Biochemist: The target is a DUF3006 domain-containing protein from Halobacteria.

Target sequence: MVQCWLVERDYGSRNLITLVYATPDGERVNRKEVPITAIRNGALTVTAAKDVDETDLSAADDPERYRQEVERVRSDHDPDDEL

Starting nanobody, numbered sequentially along the chain: QVQLVESGGGLVQPGGSLRLSCVASGFDDDLFPFMIFGWFRQAPGKEREGLSRIDTGKRVTTSYSDSVKGRFTISRDNAKNTVYLQMNSLKPEDTAVYYCARLRMSGFRFDSSDYWGQGTQVTVSS

Modelled complex:
Amino acid sequence: MVQCWLVERDYGSRNLITLVYATPDGERVNRKEVPITAIRNGALTVTAAKDVDETDLSAADDPERYRQEVERVRSDHDPDDEL
Amino acid sequence: QVQLVESGGGLVQPGGSLRLSCVASGFDDDLFPFMIFGWFRQAPGKEREGLSRIDTGKRVTTSYSDSVKGRFTISRDNAKNTVYLQMNSLKPEDTAVYYCARLRMSGFRFDSSDYWGQGTQVTVSS
């Protein structure tokens, strides 16, 4: 388990939200597309950070950009802040 | 697709104030509170400049560029799907087209998958 921080929120035109959580060094990410309804009905709470199993992490394609975003998010939020 | 429509621009004297609005549509209204918004501007012959951004959540956070900090205030009204930029103490160098943007990340970095409005002209002239 690694604490990862929310670095991207993106809407698709298909009622899906892409959430990207990155490791503090920006080198690895957990990327998931989730249905909007999961957020609307409370099945998924989007927090500033979450613990991610290392087997669910993959290499980031722009580590420095994600590292900078993690620094911004950590500066602005506690890990449990709902976003 | 997300659509952003800016309004509230115009001609104002130095030292004056304007309030810009950005109405967002084209998505489920329940999602507006999850969106990050920013204001940018572009003066003729200059690169687009990030001014302010507003994040989401129970503790809404804001940030400002040094050029506008203390004079401009970003805010949002989630019930109206609207983002605002209150601009005080306007100077001739604030003359530009002002753009609202929906951002995937909190930095002032534009990305091809971000959304922009068409802009609203602000002119500050003595």

Structural biologist: All the structures and binding outcomes here are computed predictions, not measurements.

Biochemist: The first trial makes P33->G in the binder's CDR1 and R104->K in CDR3. P33 has no steady contact. R104 packs against target E8 and D10, salt-bridges E8, shares a backbone hydrogen bond with R9 and lies near R65. Which way, if any, would binding move?

Structural biologist: Upward, in the prediction, so this becomes the parent, the design that further edits build on. K104 keeps those interactions without crowding target R65, which may ease repulsion. G33 makes no steady contact, but neighbouring CDR1 contacts rearrange, so either edit could be responsible.

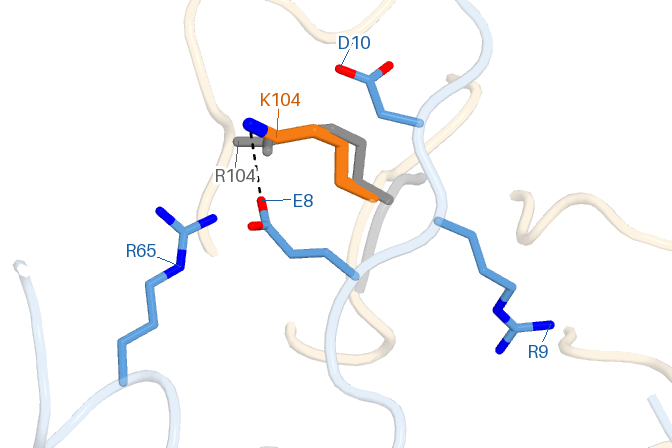
R104->K beside target E8, R9, D10 and R65, with the old side chain gray, the new orange and target residues blue. The close-ups each come from a single predicted structure, whose polar contacts are dashed; the discussion ignores those that don't recur across predictions.

Biochemist: Binder T56 grazes target R9 and L83, and binder R109 sits near the like-charged target R65. Does a variant with T56->V and R109->S outperform the parent?

Structural biologist: No, they are predicted to perform alike, and the parent stays. V56 loses contact, while S109 brushes R65. Contacts lost elsewhere may offset any relief from repulsion.

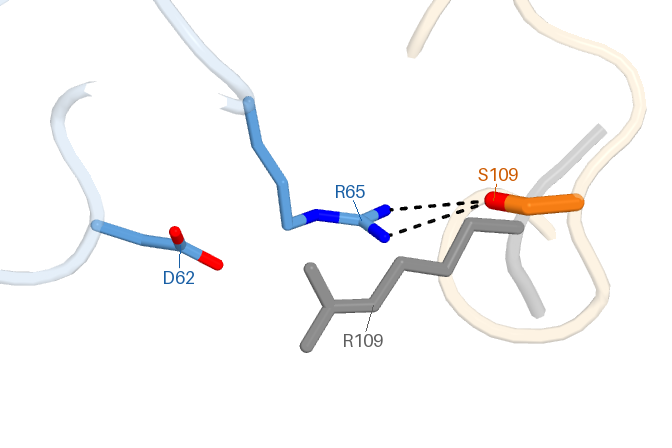
R109->S with target D62 and R65.

Biochemist: G57 in CDR2 lightly touches target E82 and L83. Does G57->S do anything to binding?

Structural biologist: Not really; it is modelled as neutral and isn't kept. S57 settles against target L83 while binder F34 loses that contact, so this may simply be a trade.

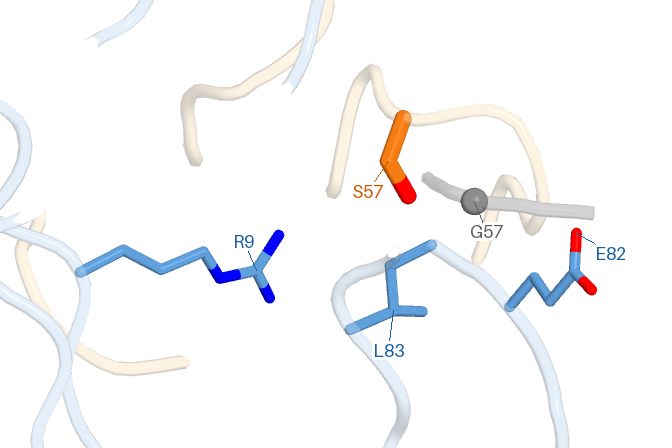
G57->S with target R9, E82 and L83.

Biochemist: Binder I36 rests on target R9, and binder D111 salt-bridges target R65. If the parent acquires I36->V and D111->I, where does binding go?

Structural biologist: Downward, the prediction says. The shorter valine hardly reaches R9, and I111 cannot form the salt bridge. Either loss could explain the drop.

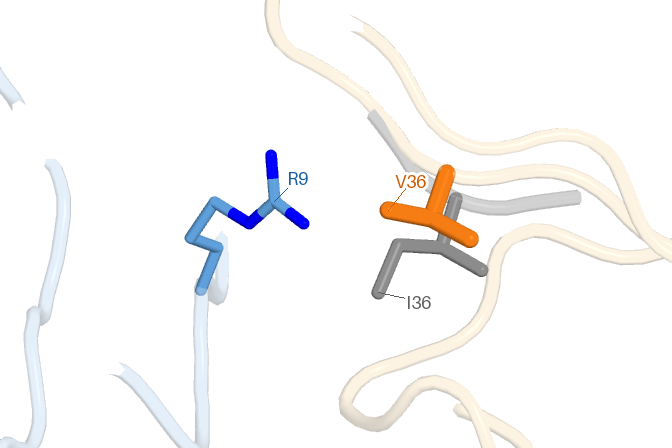
Binder I36->V with target R9.

Biochemist: Binder F27 lies against target Y11, and binder R109 is still near target R65. Rate F27->I with R109->G: helps, hurts or neutral?

Structural biologist: Neutral, as computed, so neither is kept. Both new residues lack steady contacts. Perhaps neither side chain matters much, or reduced repulsion balances lost aromatic packing.

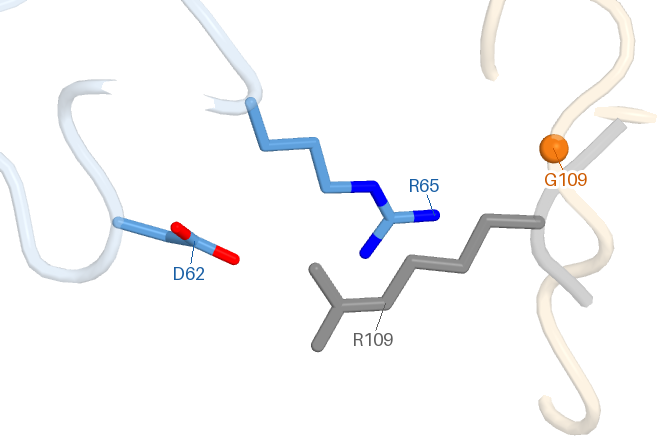
R109->G with target D62 and R65.

Biochemist: Does F27->Y with S106->W tend to improve or spoil binding? F27 touches target Y11, while S106 in CDR3 hydrogen-bonds to target E69 and R72.

Structural biologist: It tends to spoil predicted binding. Y27 still meets Y11, and W106 keeps a backbone bond to E69 while packing against target E69, V73 and H77. However, salt bridges to target D76 and R65 disappear. Tryptophan's bulk may be the cause, though this trial doesn't isolate it.

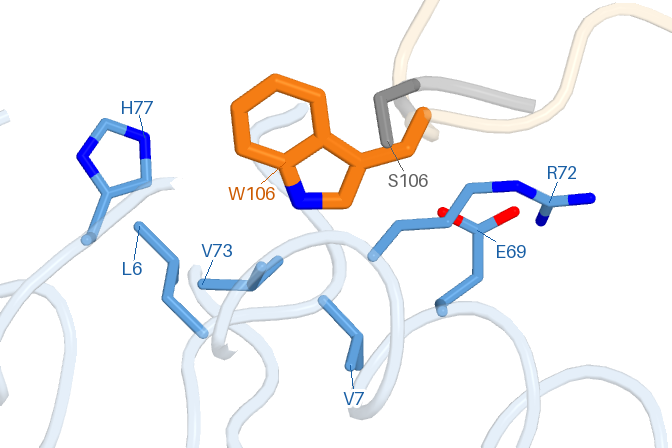
S106->W with target E69, R72, V73 and H77.

Biochemist: Binder L31 nestles against target Y11, I17 and I36, and binder M105 against target E8, R65, Y66 and E69. In what direction would L31->S with M105->Q move binding?

Structural biologist: Downward, in the model. The pose shifts, S31 retains only Y11, and Q105 lies against target L6, V7 and E8. Both edits put polar groups where hydrophobic side chains probably fit better.

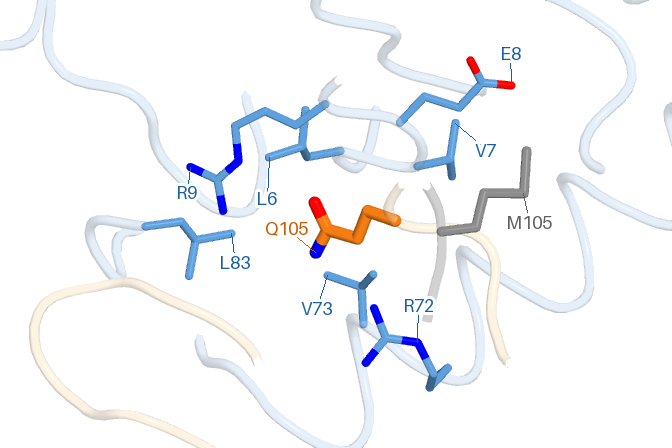
M105->Q with target L6, V7, E8 and their neighbours.

Biochemist: Now the same leucine changes by L31->I, alongside T61->I in CDR2, where threonine touches target D76. Does this variant outperform the parent?

Structural biologist: Yes, it is predicted to, and both edits carry forward. I31 preserves the leucine's contacts, while I61 reaches target H77 as well as D76. That added packing is a plausible reason, although I31 may also fit better.

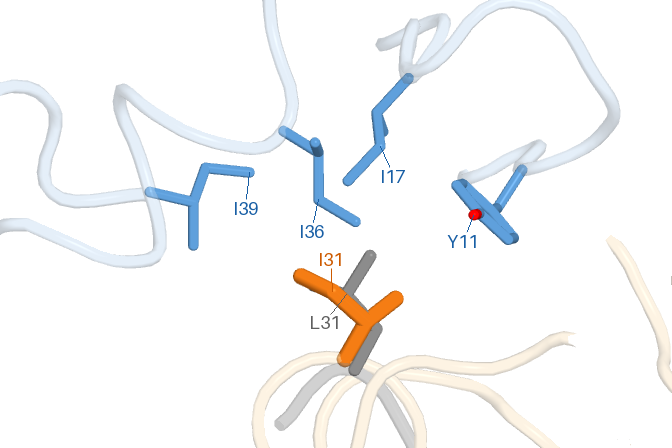
L31->I with target Y11, I17, I36 and I39.

Biochemist: Binder R59 bonds to target D76's backbone and salt-bridges D81; binder K104 lies along target E8, R9 and D10. Does R59->K with K104->R change binding at all?

Structural biologist: Not really, by the prediction, so the parent stands. K59 keeps the D76 bond but loses D81, while R104 adds a salt bridge to E8. The changes may cancel.

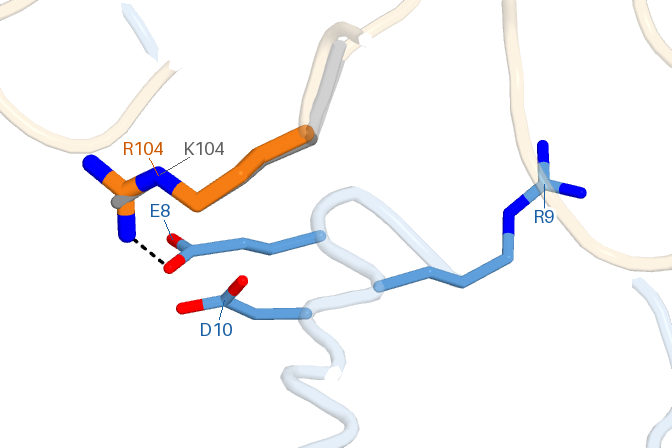
K104->R with target E8, R9 and D10.

Biochemist: Binder D28 and D55 form salt bridges with target R40 and R9, respectively. Suppose the parent acquires D28->H and D55->Y: which way does binding move?

Structural biologist: Probably nowhere; predicted binding stays flat, and neither is kept. H28 leans on target I36, and Y55 hydrogen-bonds to target D76 and H77, perhaps compensating for the lost bridges.

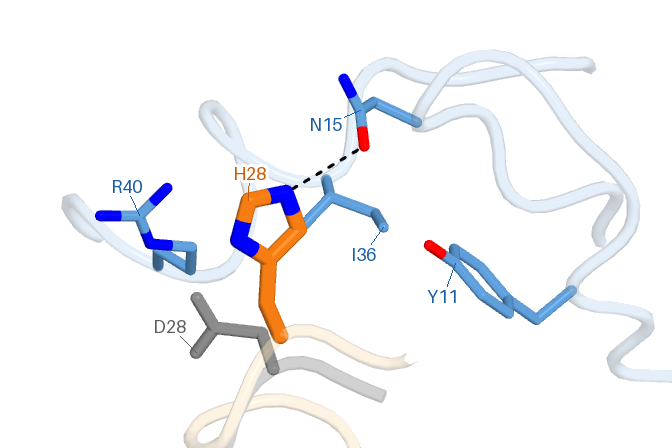
D28->H with target Y11, N15, I36 and R40.

Biochemist: Back to binder R59, at target D76 and D81, and binder K104, along target E8 to D10. How do you rate R59->N with K104->D?

Structural biologist: It hurts predicted binding badly. No reliable binding arrangement emerges, so there are no new contacts to interpret. An aspartate beside the acidic E8 and D10 would likely be repelled, and losing R59's charge may add to the damage.

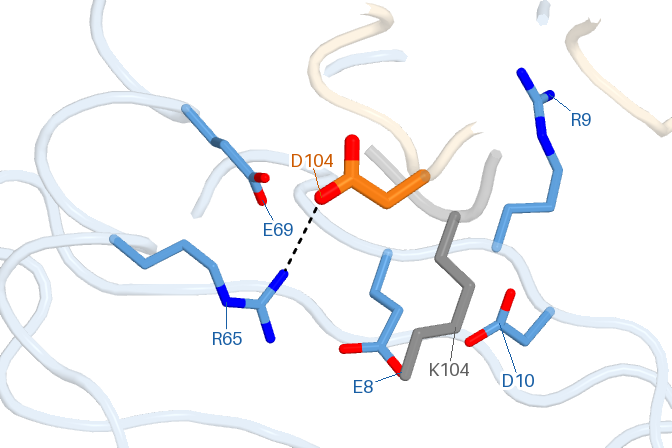
K104->D with target E8, R9, D10, R65 and E69.

Biochemist: Would D28->W with K104->Q improve or spoil binding? D28 pairs with target R40, and K104 packs against target E8 and D10.

Structural biologist: It is expected to spoil it. W28 exchanges the salt bridge for contacts with target Y11 and I36. Q104 keeps the backbone bond to target R9 and hydrogen-bonds to D10, but leaves E8. That lost packing may matter, as may the bulky tryptophan.

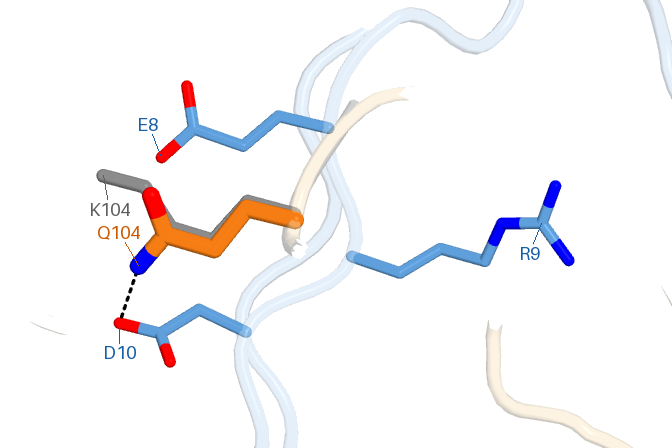
K104->Q with target E8, R9 and D10.

Biochemist: The next trial replaces that lysine through K104->Y and adds D55->E, at the salt bridge to target R9. In what direction, if any, does binding move?

Structural biologist: It stays put in the prediction, and so does the parent. Y104 keeps the lysine's contacts and hydrogen-bonds to target R65, suggesting that positive charge isn't essential here. E55 retains its bridge and bonds to target H77, but approaches the like-charged D76.

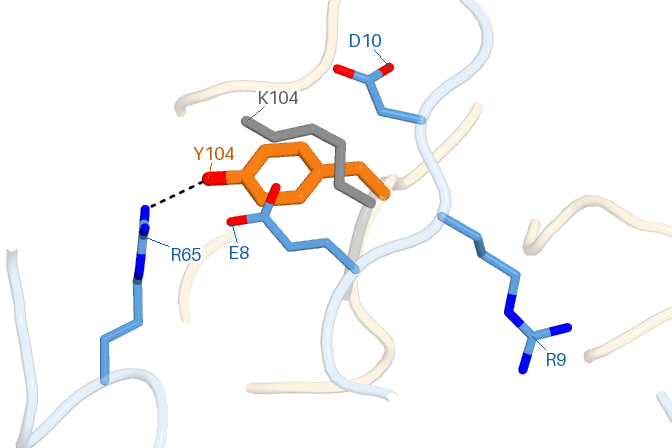
K104->Y with target E8, R9, D10 and R65.

Biochemist: Binder S106 hydrogen-bonds to target E69 through both backbone and side chain. Does S106->V alone outperform the parent?

Structural biologist: Yes, its predicted binding is better, and it becomes the parent. V106 keeps the backbone bond and packs against target R72. A compact nonpolar group seems to suit this helix better than the hydroxyl does.

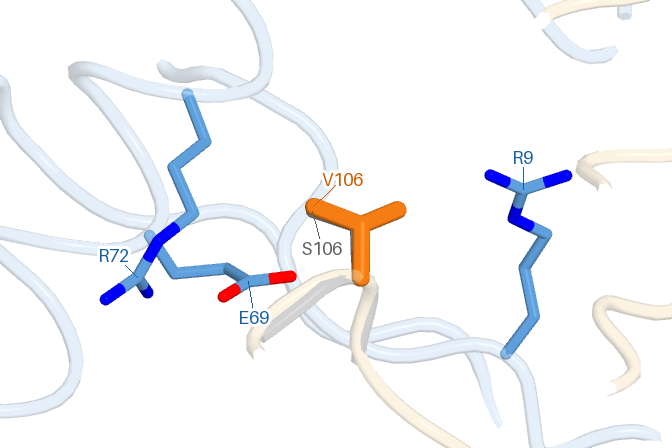
S106->V with target R9, E69 and R72.

Biochemist: Binder M35 rests against target Y11, and binder D55 still pairs with target R9. Does M35->G with D55->E do anything?

Structural biologist: Yes, it weakens modelled binding. G35 loses Y11, and binder F34 loses its backbone bond to R9. E55 makes the same contacts as in its earlier, neutral pairing, which casts suspicion on the glycine without proving it responsible.

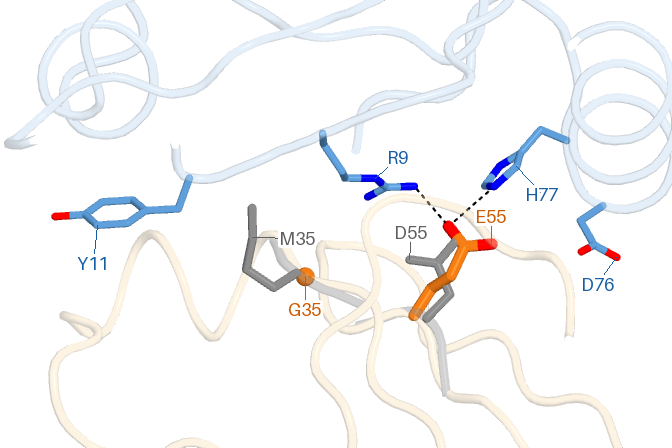
D55->E and M35->G with target R9, Y11, D76 and H77.

Biochemist: Binder G107 bonds through its backbone to target E69. If the parent acquires G107->S, where does binding go?

Structural biologist: Sharply downward, according to the prediction. S107 keeps that bond, adds a side-chain bond to E69 and touches target R72, but the pose shifts and binder F34 loses its packing on target R9 and L19. The loop probably needs glycine's small size or backbone freedom.

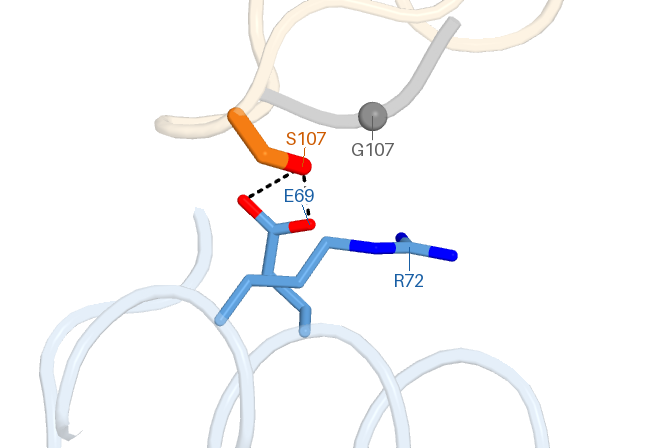
G107->S with target E69 and R72.

Biochemist: Which design comes out best overall?

Structural biologist: The one carrying L31->I, P33->G, T61->I, R104->K and S106->V. It is predicted to bind far better than the start, with moderate confidence in the modelled interface.

Its sequence: QVQLVESGGGLVQPGGSLRLSCVASGFDDDIFGFMIFGWFRQAPGKEREGLSRIDTGKRVITSYSDSVKGRFTISRDNAKNTVYLQMNSLKPEDTAVYYCARLKMVGFRFDSSDYWGQGTQVTVSS

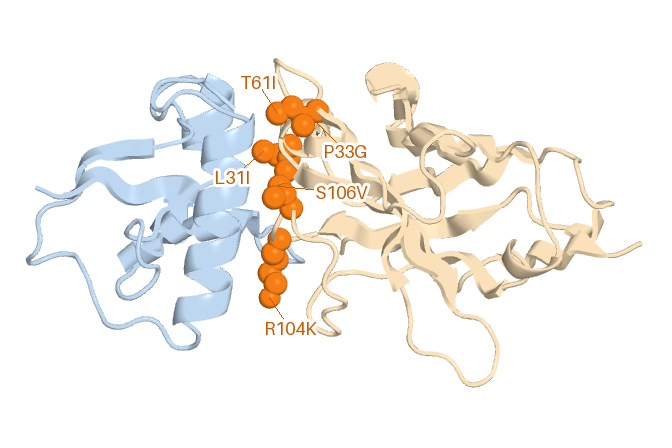
The whole final complex, with the target pale blue, the binder pale orange and side chains that differ from the start as orange spheres.

Biochemist: So what does this target want from a binder?

Structural biologist: The predictions favor a CDR3 fitted between the target's E8 to D10 stretch and its R65 to R72 helix. That means a long side chain at binder position 104 that reaches both E8 and D10, followed by methionine at 105, compact valine at 106 and glycine at 107.

They also favor hydrophobic packing: binder I31, F34, M35 and I36 around target R9, Y11, I17 and I36, and binder I61 against target D76 and H77. Salt bridges surround this, linking binder R53, R59, R102 and D111 to target D76, D81, D10 and R65, respectively, though F34, R53 and R102 are never varied. Binder positions 27, 55, 56, 57 and 109 appear more forgiving.

The clearest thing to avoid is serine in place of G107. Paired edits also argue against an acid at 104, great bulk at 106, polar residues at 31 and 105, trimming 35 or 36, and removing the charge at 111. New local contacts seem to pay only when the rest of the interface stays in place.